# Reshaping a nanobody against a YwqK family antitoxin

The binder covers a stretch of β-strands and adjoining loops on the YwqK family antitoxin from Eikenella corrodens. This surface mixes leucine, isoleucine and tyrosine with polar side chains, including several arginines and a lysine.

Target: MEKQHARILPPLPAGLPDGKYRWSPGGDRQVVIKNGRPLQLEIFHPNGRVRTRHSYNAQGEIEGWSHGYLSDGTLRLRLLYRNGTVTRLQTYNRAGRLEKDEIIDCAARTRTPVAVRPDGAKP

Starting nanobody: QVQLVESGGGLVQPRGSLRLSCAASGFTDSIYLMSWYRQAPGKEREMVSTINTEAGPTNYSDSVKGRFTISRDNAKNTVYLHMNSLKPEDTAVYYCNAFGDDSDPWGQGTQVTVSS

Predicted structure:
């Protein structure tokens, strides 16, 4: 699967010190900078709680688990990325139990269910 | 609740172009991933493209890479599939799917037919 856009970040001044920086209309986005590179993006609900969280690898691509939360802080979903390509999707119900767990294989054009354990435990 | 409505399908000649739209209604702020799928008669539904509507990454199946582009209209909460260099093998019903706060709805689908 071809990637066309690895990240959405504002134009950042060169040489930013390590730290957290908020931006966009209303300040609803925050980036973590380390060694001059973005490591993490958070996007916030209007109430200030995290809506989504994403991590970047050294190439600037989304890497690892991205998280999506409801406005009350409840985990709604996770997306697993490898170098900007989504490879797994997990959803959670409002009771906090894993509801859907699917492997995404863009080369095979499939979204394949993973069996959900009765107790909702997952990796 | 999020409802998804696809539009823009139709009959097109080979090497032609179409733009499909998927409009999300009833809700806009909590859509995390939107995708296009397609299903030809007698075949399983297959992935075409995805967009992370929060962070931006797009992904494409190998069969459409370089020919199709997924995009989002930030102002209207609408996702597009720009389809170029269409082939008879692209003939299918195209569905959009989204993962929102409470649901992962599918649209009703829009037919794309590429004549031979």
């Amino acid at each position: 699967m071809e990637k066309q856009h690895a990240r959405i970040l504002p134009p950042l001044p060169a040489g930013l010190p390590d730290g957290k920086y908020r931006w966009s209309p209303g300040g609803d986005r925050q980036v973590v900078i380390k060694n001059g590179r973005p490591l993490q993006l958070e996007i916030f609900h209007p109430n200030g709680r995290v809506r989504t969280r994403h991590s970047y690898n050294a190439q600037g691509e989304i890497e690892g688990w991205s998280h999506g939360y409801l406005s009350d802080g409840t985990l709604r979903l996770r997306l697993l990325y490898r170098n900007g390509t989504v490879t797994r999707l997990q959803t959670y119900n409002r009771a906090g139990r894993l509801e859907k767990d699917e492997i995404i294989d863009c080369a095979a054009r499939t979204r394949t269910p993973v069996a959900v354990r009765p107790d909702g435990a997952k990796p | 609740q999020v409802q998804l409505v696809e539009s823009g399908g139709g009959l097109v000649q080979p090497r032609g172009s179409l733009r499909l739209s998927c409009a999300a209604s009833g809700f806009t702020d909590s859509i995390y991933l939107m995708s296009w799928y397609r299903q030809a008669p007698g075949k399983e539904r297959e992935m075409v493209s995805t967009i992370n509507t929060e962070a931006g990454p797009t992904n494409y199946s190998d069969s459409v890479k370089g020919r199709f582009t997924i995009s989002r209209d930030n102002a209207k909460n609408t996702v597009y599939l720009h389809m170029n260099s269409l082939k008879p093998e692209d003939t299918a019903v195209y569905y959009c799917n989204a993962f929102g706060d409470d649901s992962d709805p599918w649209g009703q689908g829009t037919q794309v037919t590429v004549s031979s």

Every structure and binding effect described here is computed rather than measured. Numbering runs sequentially along each chain, without an antibody scheme. Each step makes two changes to the current lead, initially the starting nanobody.

## Step 1: A55V and P57S

With A55V and P57S in CDR2, predicted binding is greatly reduced. The binder's A55 rests on target H54, and its P57 on target I62 and Y81. Afterwards the valine takes over I62, while the serine only hydrogen bonds to Y81. The nanobody shifts, losing hydrogen bonds to the target's G84 backbone and R76. Removing the rigid proline may unsettle the loop, though either change could be responsible.

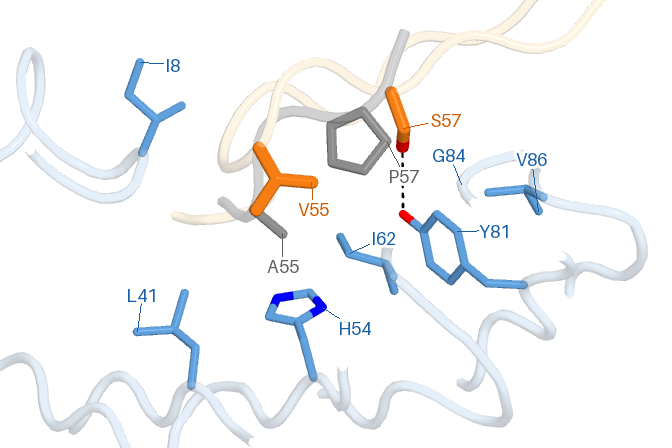
A55V and P57S near target H54, I62 and Y81, with old side chains gray, new ones orange and target residues blue. Dashes in these pictures mark polar contacts in a single prediction; the discussion ignores those that don't recur across predictions.

## Step 2: Y32D and D104S

Y32D in CDR1 and D104S in CDR3 are expected to hurt badly. The binder's Y32 lies against target T52, G68, R76 and L77 and hydrogen bonds to the backbone of Y69, while its D104 forms a salt bridge with target K100. The variant cannot be placed reliably. A short, charged aspartate is probably a poor substitute for the ring, and serine cannot keep the ion pair.

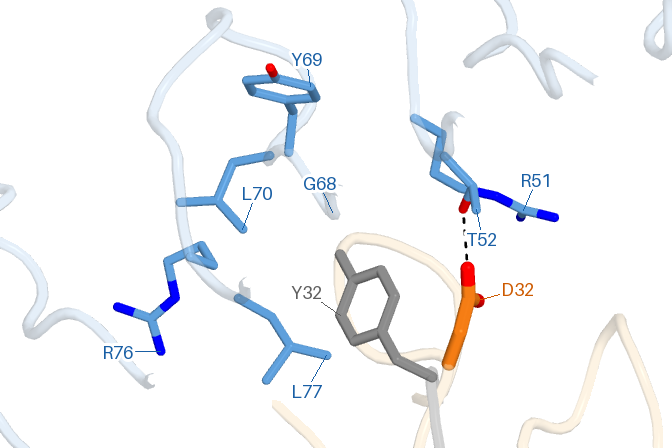
Y32D among target T52, G68, Y69, R76 and L77.

## Step 3: G56A and D104I

Pairing G56A in CDR2 with D104I is predicted to be very harmful. The binder's G56 only grazes target H5 and I8, so any value it has may lie in the backbone shapes glycine allows. Isoleucine removes the charge facing target K100. No dependable binding mode emerges to separate these explanations.

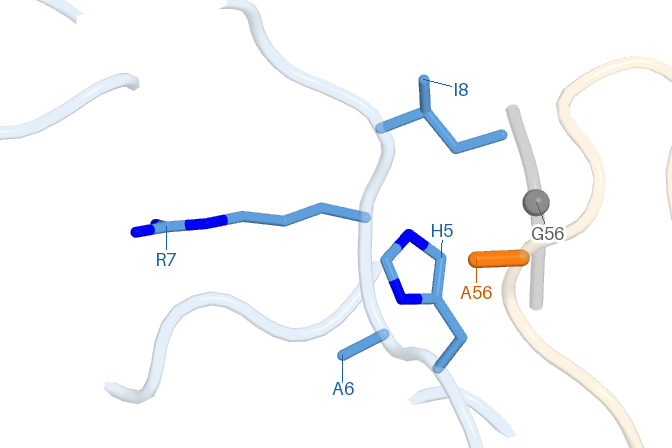
G56A overlaid on the earlier design's pose, beside target H5 and I8.

## Step 4: L33S and P57I

Predicted binding falls steeply with L33S in CDR1 and P57I. In the current lead, L33 meets target L79, leucine against leucine, and P57 covers target I62 and Y81. The variant's position is uncertain. Serine presumably gives up the hydrophobic contact, and isoleucine, although nonpolar, does not constrain the backbone as proline does.

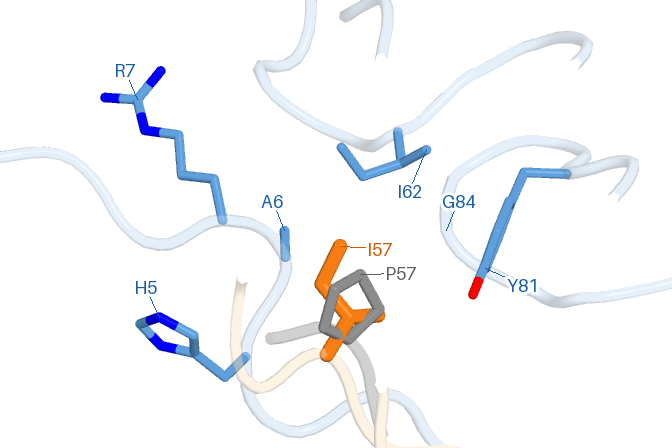
P57I superimposed on the earlier design's pose, near target I62 and Y81.

## Step 5: E54D and D104E

E54D in CDR2 and D104E together are expected to hurt severely. The binder's E54 lies against target R51 and T52 and pairs with the arginine's charge, as its D104 does with target K100. Both changes preserve charge and alter length by one methylene, yet no convincing complex results. Reach may matter at one of these sites, but the contacts do not say which.

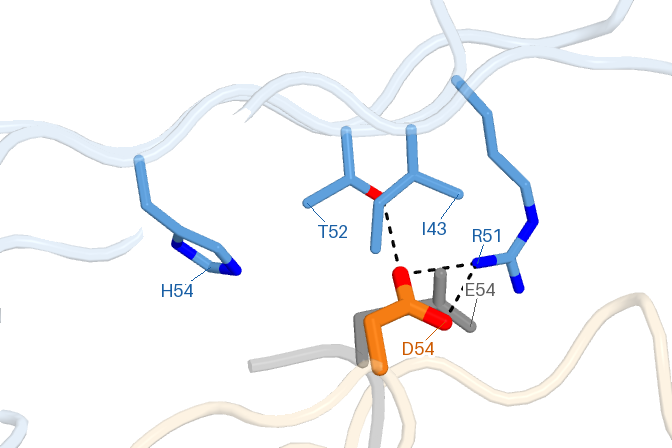
E54D beside target I43, R51, T52 and H54.

## Step 6: F99N and D101Y

The CDR3 changes F99N and D101Y reduce predicted binding. The binder's F99 spreads over target L89, T91 and R111, whereas asparagine merely brushes L77 and L89. Its D101 contacts target L70 and makes a backbone hydrogen bond to R76; the tyrosine keeps only a glancing contact with that arginine. Binder T58 picks up target H5, apparently too little to offset the thinner CDR3 interface.

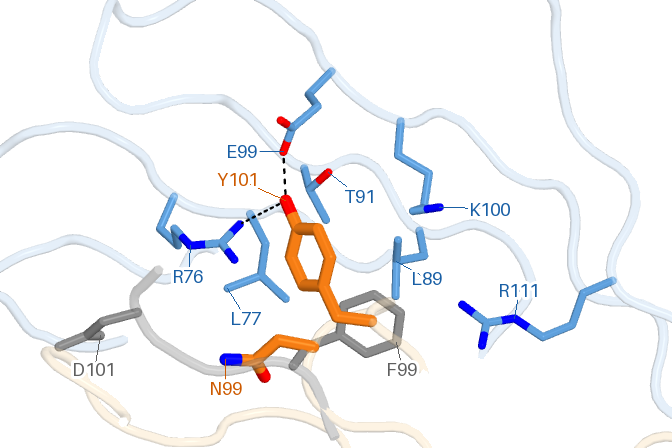
F99N and D101Y with target R76, L77, L89, T91 and R111.

## Step 7: T50S and S103W

T50S in CDR2 with S103W in CDR3 is predicted to be strongly harmful. The binder's T50 hardly reaches target V86, while its S103 hydrogen bonds to target R76 through the backbone. Tryptophan could in principle keep that bond, but its bulk may distort the loop. Without a trustworthy model of the complex, that remains a guess.

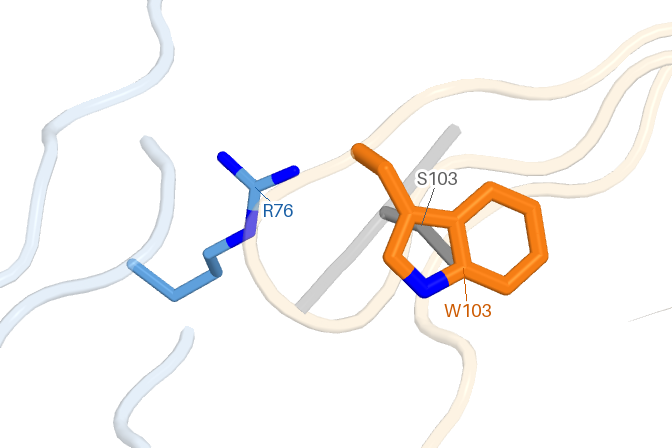
S103W next to target R76.

## Step 8: P57Y and G100K

When P57Y is combined with G100K in CDR3, predicted binding is sharply reduced. The proline on target I62 and Y81 is gone, as is the glycine whose backbone bonds to target R76, and the variant finds no clear placement. Lysine brings both bulk and positive charge toward an arginine, a plausible liability alongside the altered CDR2.

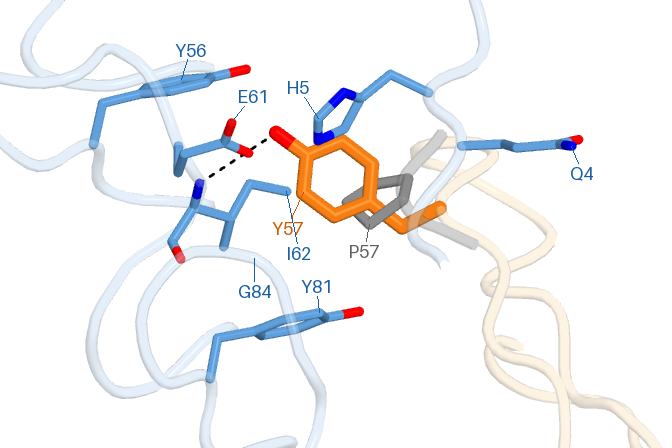
P57Y near target H5, I62 and Y81.

## Step 9: P57S and D102E

P57S and the CDR3 change D102E are expected to hurt a great deal. Serine lacks the ring that sits on target I62 and Y81, and glutamate lengthens the acid paired with target R94. The new contacts cannot be read with confidence. Losing proline is a recurring suspect, although the longer acid may also contribute. The starting nanobody remains the current lead.

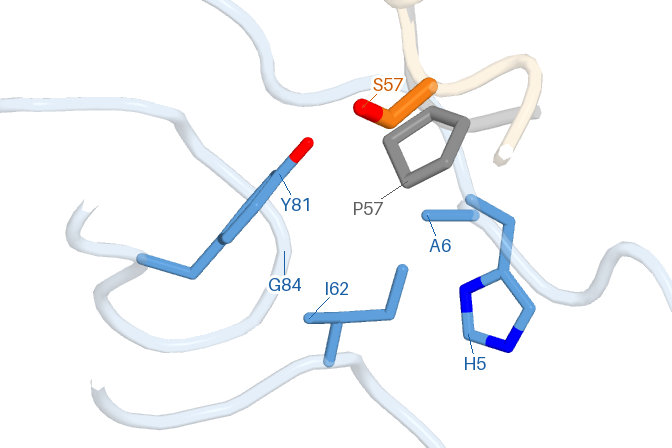
P57S beside target I62, Y81 and G84.

## Step 10: E54D and A55V

With E54D and A55V, predicted binding is improved, and both are carried forward. The binder's D54 keeps the salt bridge to target R51 and the contact with T52, adds I43, and hydrogen bonds to T52 and H54. Its V55 retains target H54 and also reaches I62. As the nanobody shifts, its T58 settles on target Y81 and V86, its P57 leaves I62 and Y81, and its M47 leaves target I104.

The shorter acid seems well matched to this polar cluster, with valine filling nonpolar space alongside. Each change appeared earlier in a poorly performing pair, so either P57S and D104E caused those losses or these neighbors need each other.

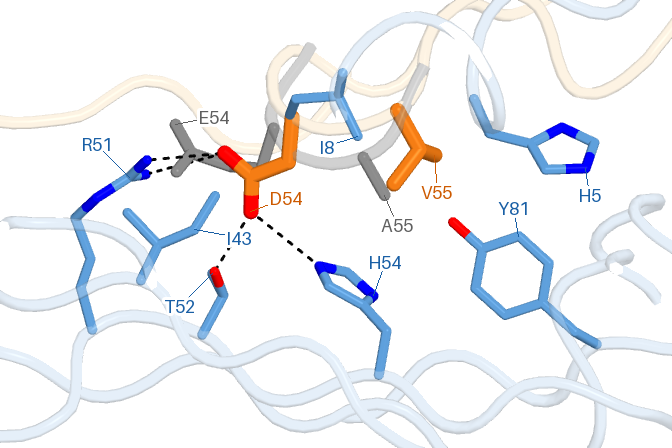
E54D and A55V with target I43, R51, T52 and H54.

## Step 11: T58N and G100D

T58N in CDR2 and G100D are predicted to be highly harmful. The binder's T58 lies on target Y81 and V86, but asparagine finds no lasting partner, and neighboring binder N59 loses target C106. Aspartate preserves glycine's backbone bond to target R76. The visible damage therefore suggests that threonine's branched side chain is missed, although replacing glycine may carry its own cost.

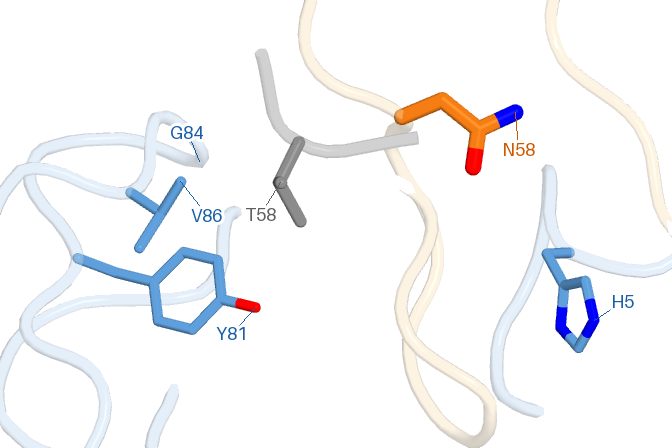
T58N near target Y81, G84 and V86.

## Step 12: Y32L and N97R

Y32L with N97R in CDR3 leaves predicted binding essentially unchanged, and neither is kept. Leucine holds on to target G68, R76 and L77, trades T52 for R51, and loses the bond to Y69. Arginine exchanges a hydrogen bond to target R111 for a salt bridge with target E102, but approaches the positive K100 there. In the shifted complex, binder D29 gains target L70 and S71, while framework Y37 and E46 lose their bonds to target R111 and R109, respectively. Gains and losses appear to cancel.

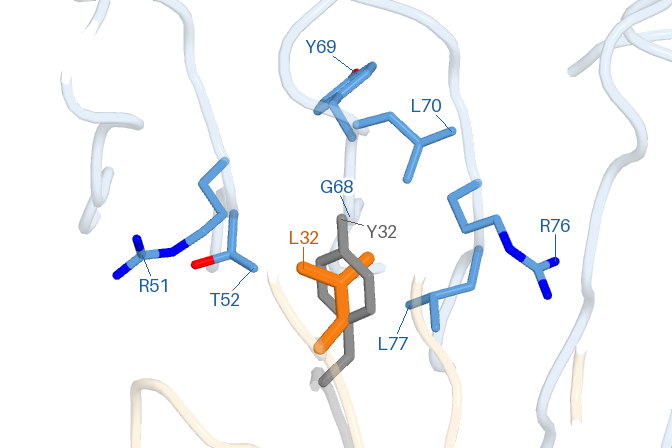
Y32L among target R51, G68, R76 and L77.

## Step 13: L33N and D102P

A large drop in predicted binding follows L33N and D102P. Asparagine puts a polar amide where the binder's leucine meets target L79. Proline removes the salt bridge to target R94 and restricts the CDR3 backbone. Either could explain why the variant has no well-defined position on the target.

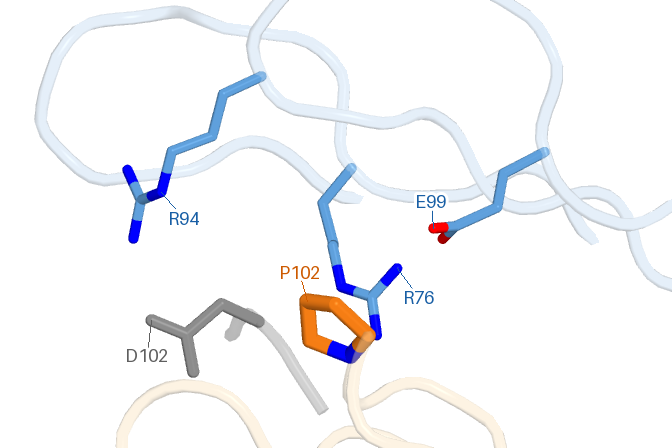
D102P laid over the earlier design's pose, with target R76, R94 and E99.

## Step 14: L33F and P57I

L33F and P57I are expected to hurt considerably. Phenylalanine contacts target L89 instead of L79, and isoleucine meets target A6 and Y81, where the current lead's proline rests on Q4. Binder F99 gains target R76 and L77, but binder T58 loses Y81 and V86, and framework M47 loses target C106. The larger hydrophobic groups seem to displace useful packing.

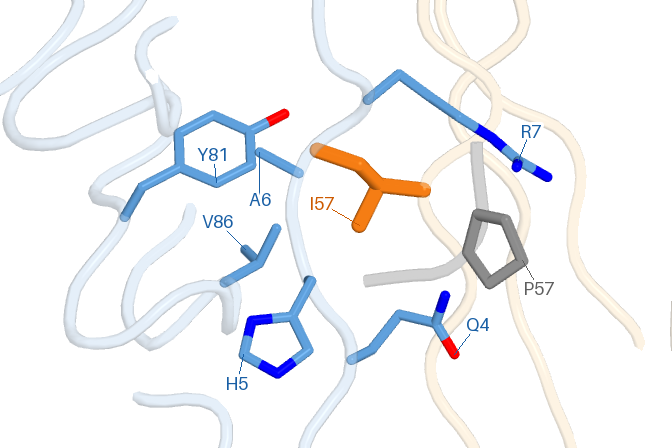
P57I beside target Q4, A6, Y81 and V86.

## Step 15: L33Q and S103H

Predicted binding is much reduced by L33Q and S103H. Glutamine offers target L79 a polar partner in place of leucine, and histidine enlarges the binder residue whose backbone bonds to target R76. No reliable complex is obtained. The result echoes earlier changes at both positions without isolating either.

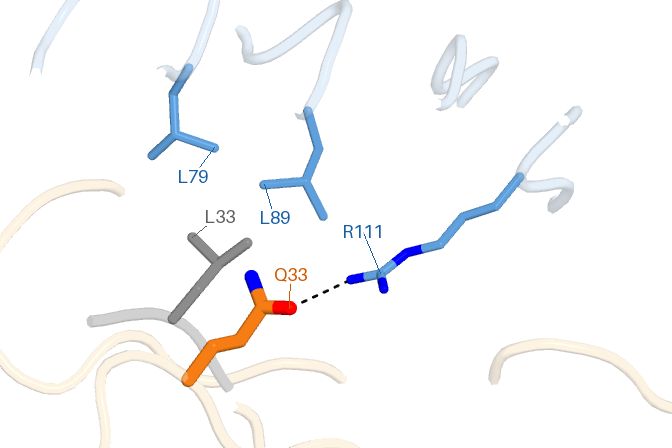
L33Q near target L79, L89 and R111.

## Step 16: Y32F and N52D

Y32F and the CDR2 change N52D are expected to help, and both are kept. Without the hydroxyl, binder F32 loses the hydrogen bond to target Y69, but it retains T52, G68, R76 and L77 and now nestles against Y69 and L70 too. Binder D52 keeps asparagine's hydrogen bond to target Y81. Elsewhere, binder D29 replaces D101 on target L70 and bonds to the backbone and side chain of target S71. A better-seated CDR1 and extra negative charge on a basic surface may both contribute.

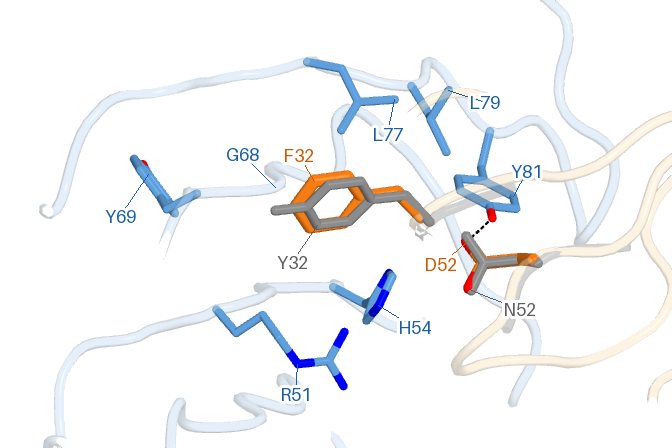
Y32F and N52D with target G68, Y69, L77 and Y81.

## The design with Y32F, N52D, E54D and A55V

The best design carries these four changes, and its predicted binding is greatly improved over the start, with a confidently modelled interface.

Final nanobody: QVQLVESGGGLVQPRGSLRLSCAASGFTDSIFLMSWYRQAPGKEREMVSTIDTDVGPTNYSDSVKGRFTISRDNAKNTVYLHMNSLKPEDTAVYYCNAFGDDSDPWGQGTQVTVSS

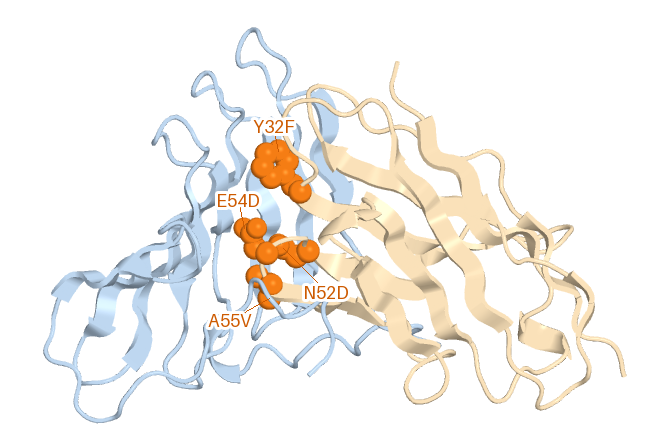
The whole final complex, with the target pale blue, the binder pale orange and the side chains changed by Y32F, N52D, E54D and A55V as orange spheres.

## What this target wants from a binder

The predictions favor closely fitted nonpolar side chains on the target's strands, with short acids meeting its basic residues. Because changes always come in pairs, preferences at single positions are inferences.

In CDR1, binder position 32 suits a hydrophobic group against target G68, R76 and L77. Phenylalanine features in the best design, leucine appears tolerable, and aspartate looks unsuitable. At binder position 33, leucine is favored against target L79 over polar groups or a larger ring.

In CDR2, the favored arrangement puts D54 against target R51, T52 and H54, V55 against target I62, D52 against target Y81, and T58 over target Y81 and V86. The binder's G56 and P57 are best retained, perhaps for loop shape, since proline remains preferred even after leaving its original contacts.

In CDR3, the predictions favor aromatic F99 over target L89 and T91, a backbone that hydrogen bonds to target R76, and aspartates at 102 and 104 for target R94 and K100. They argue against adding bulk at binder G100, D101 or S103, and against neutralizing or even lengthening those two aspartates.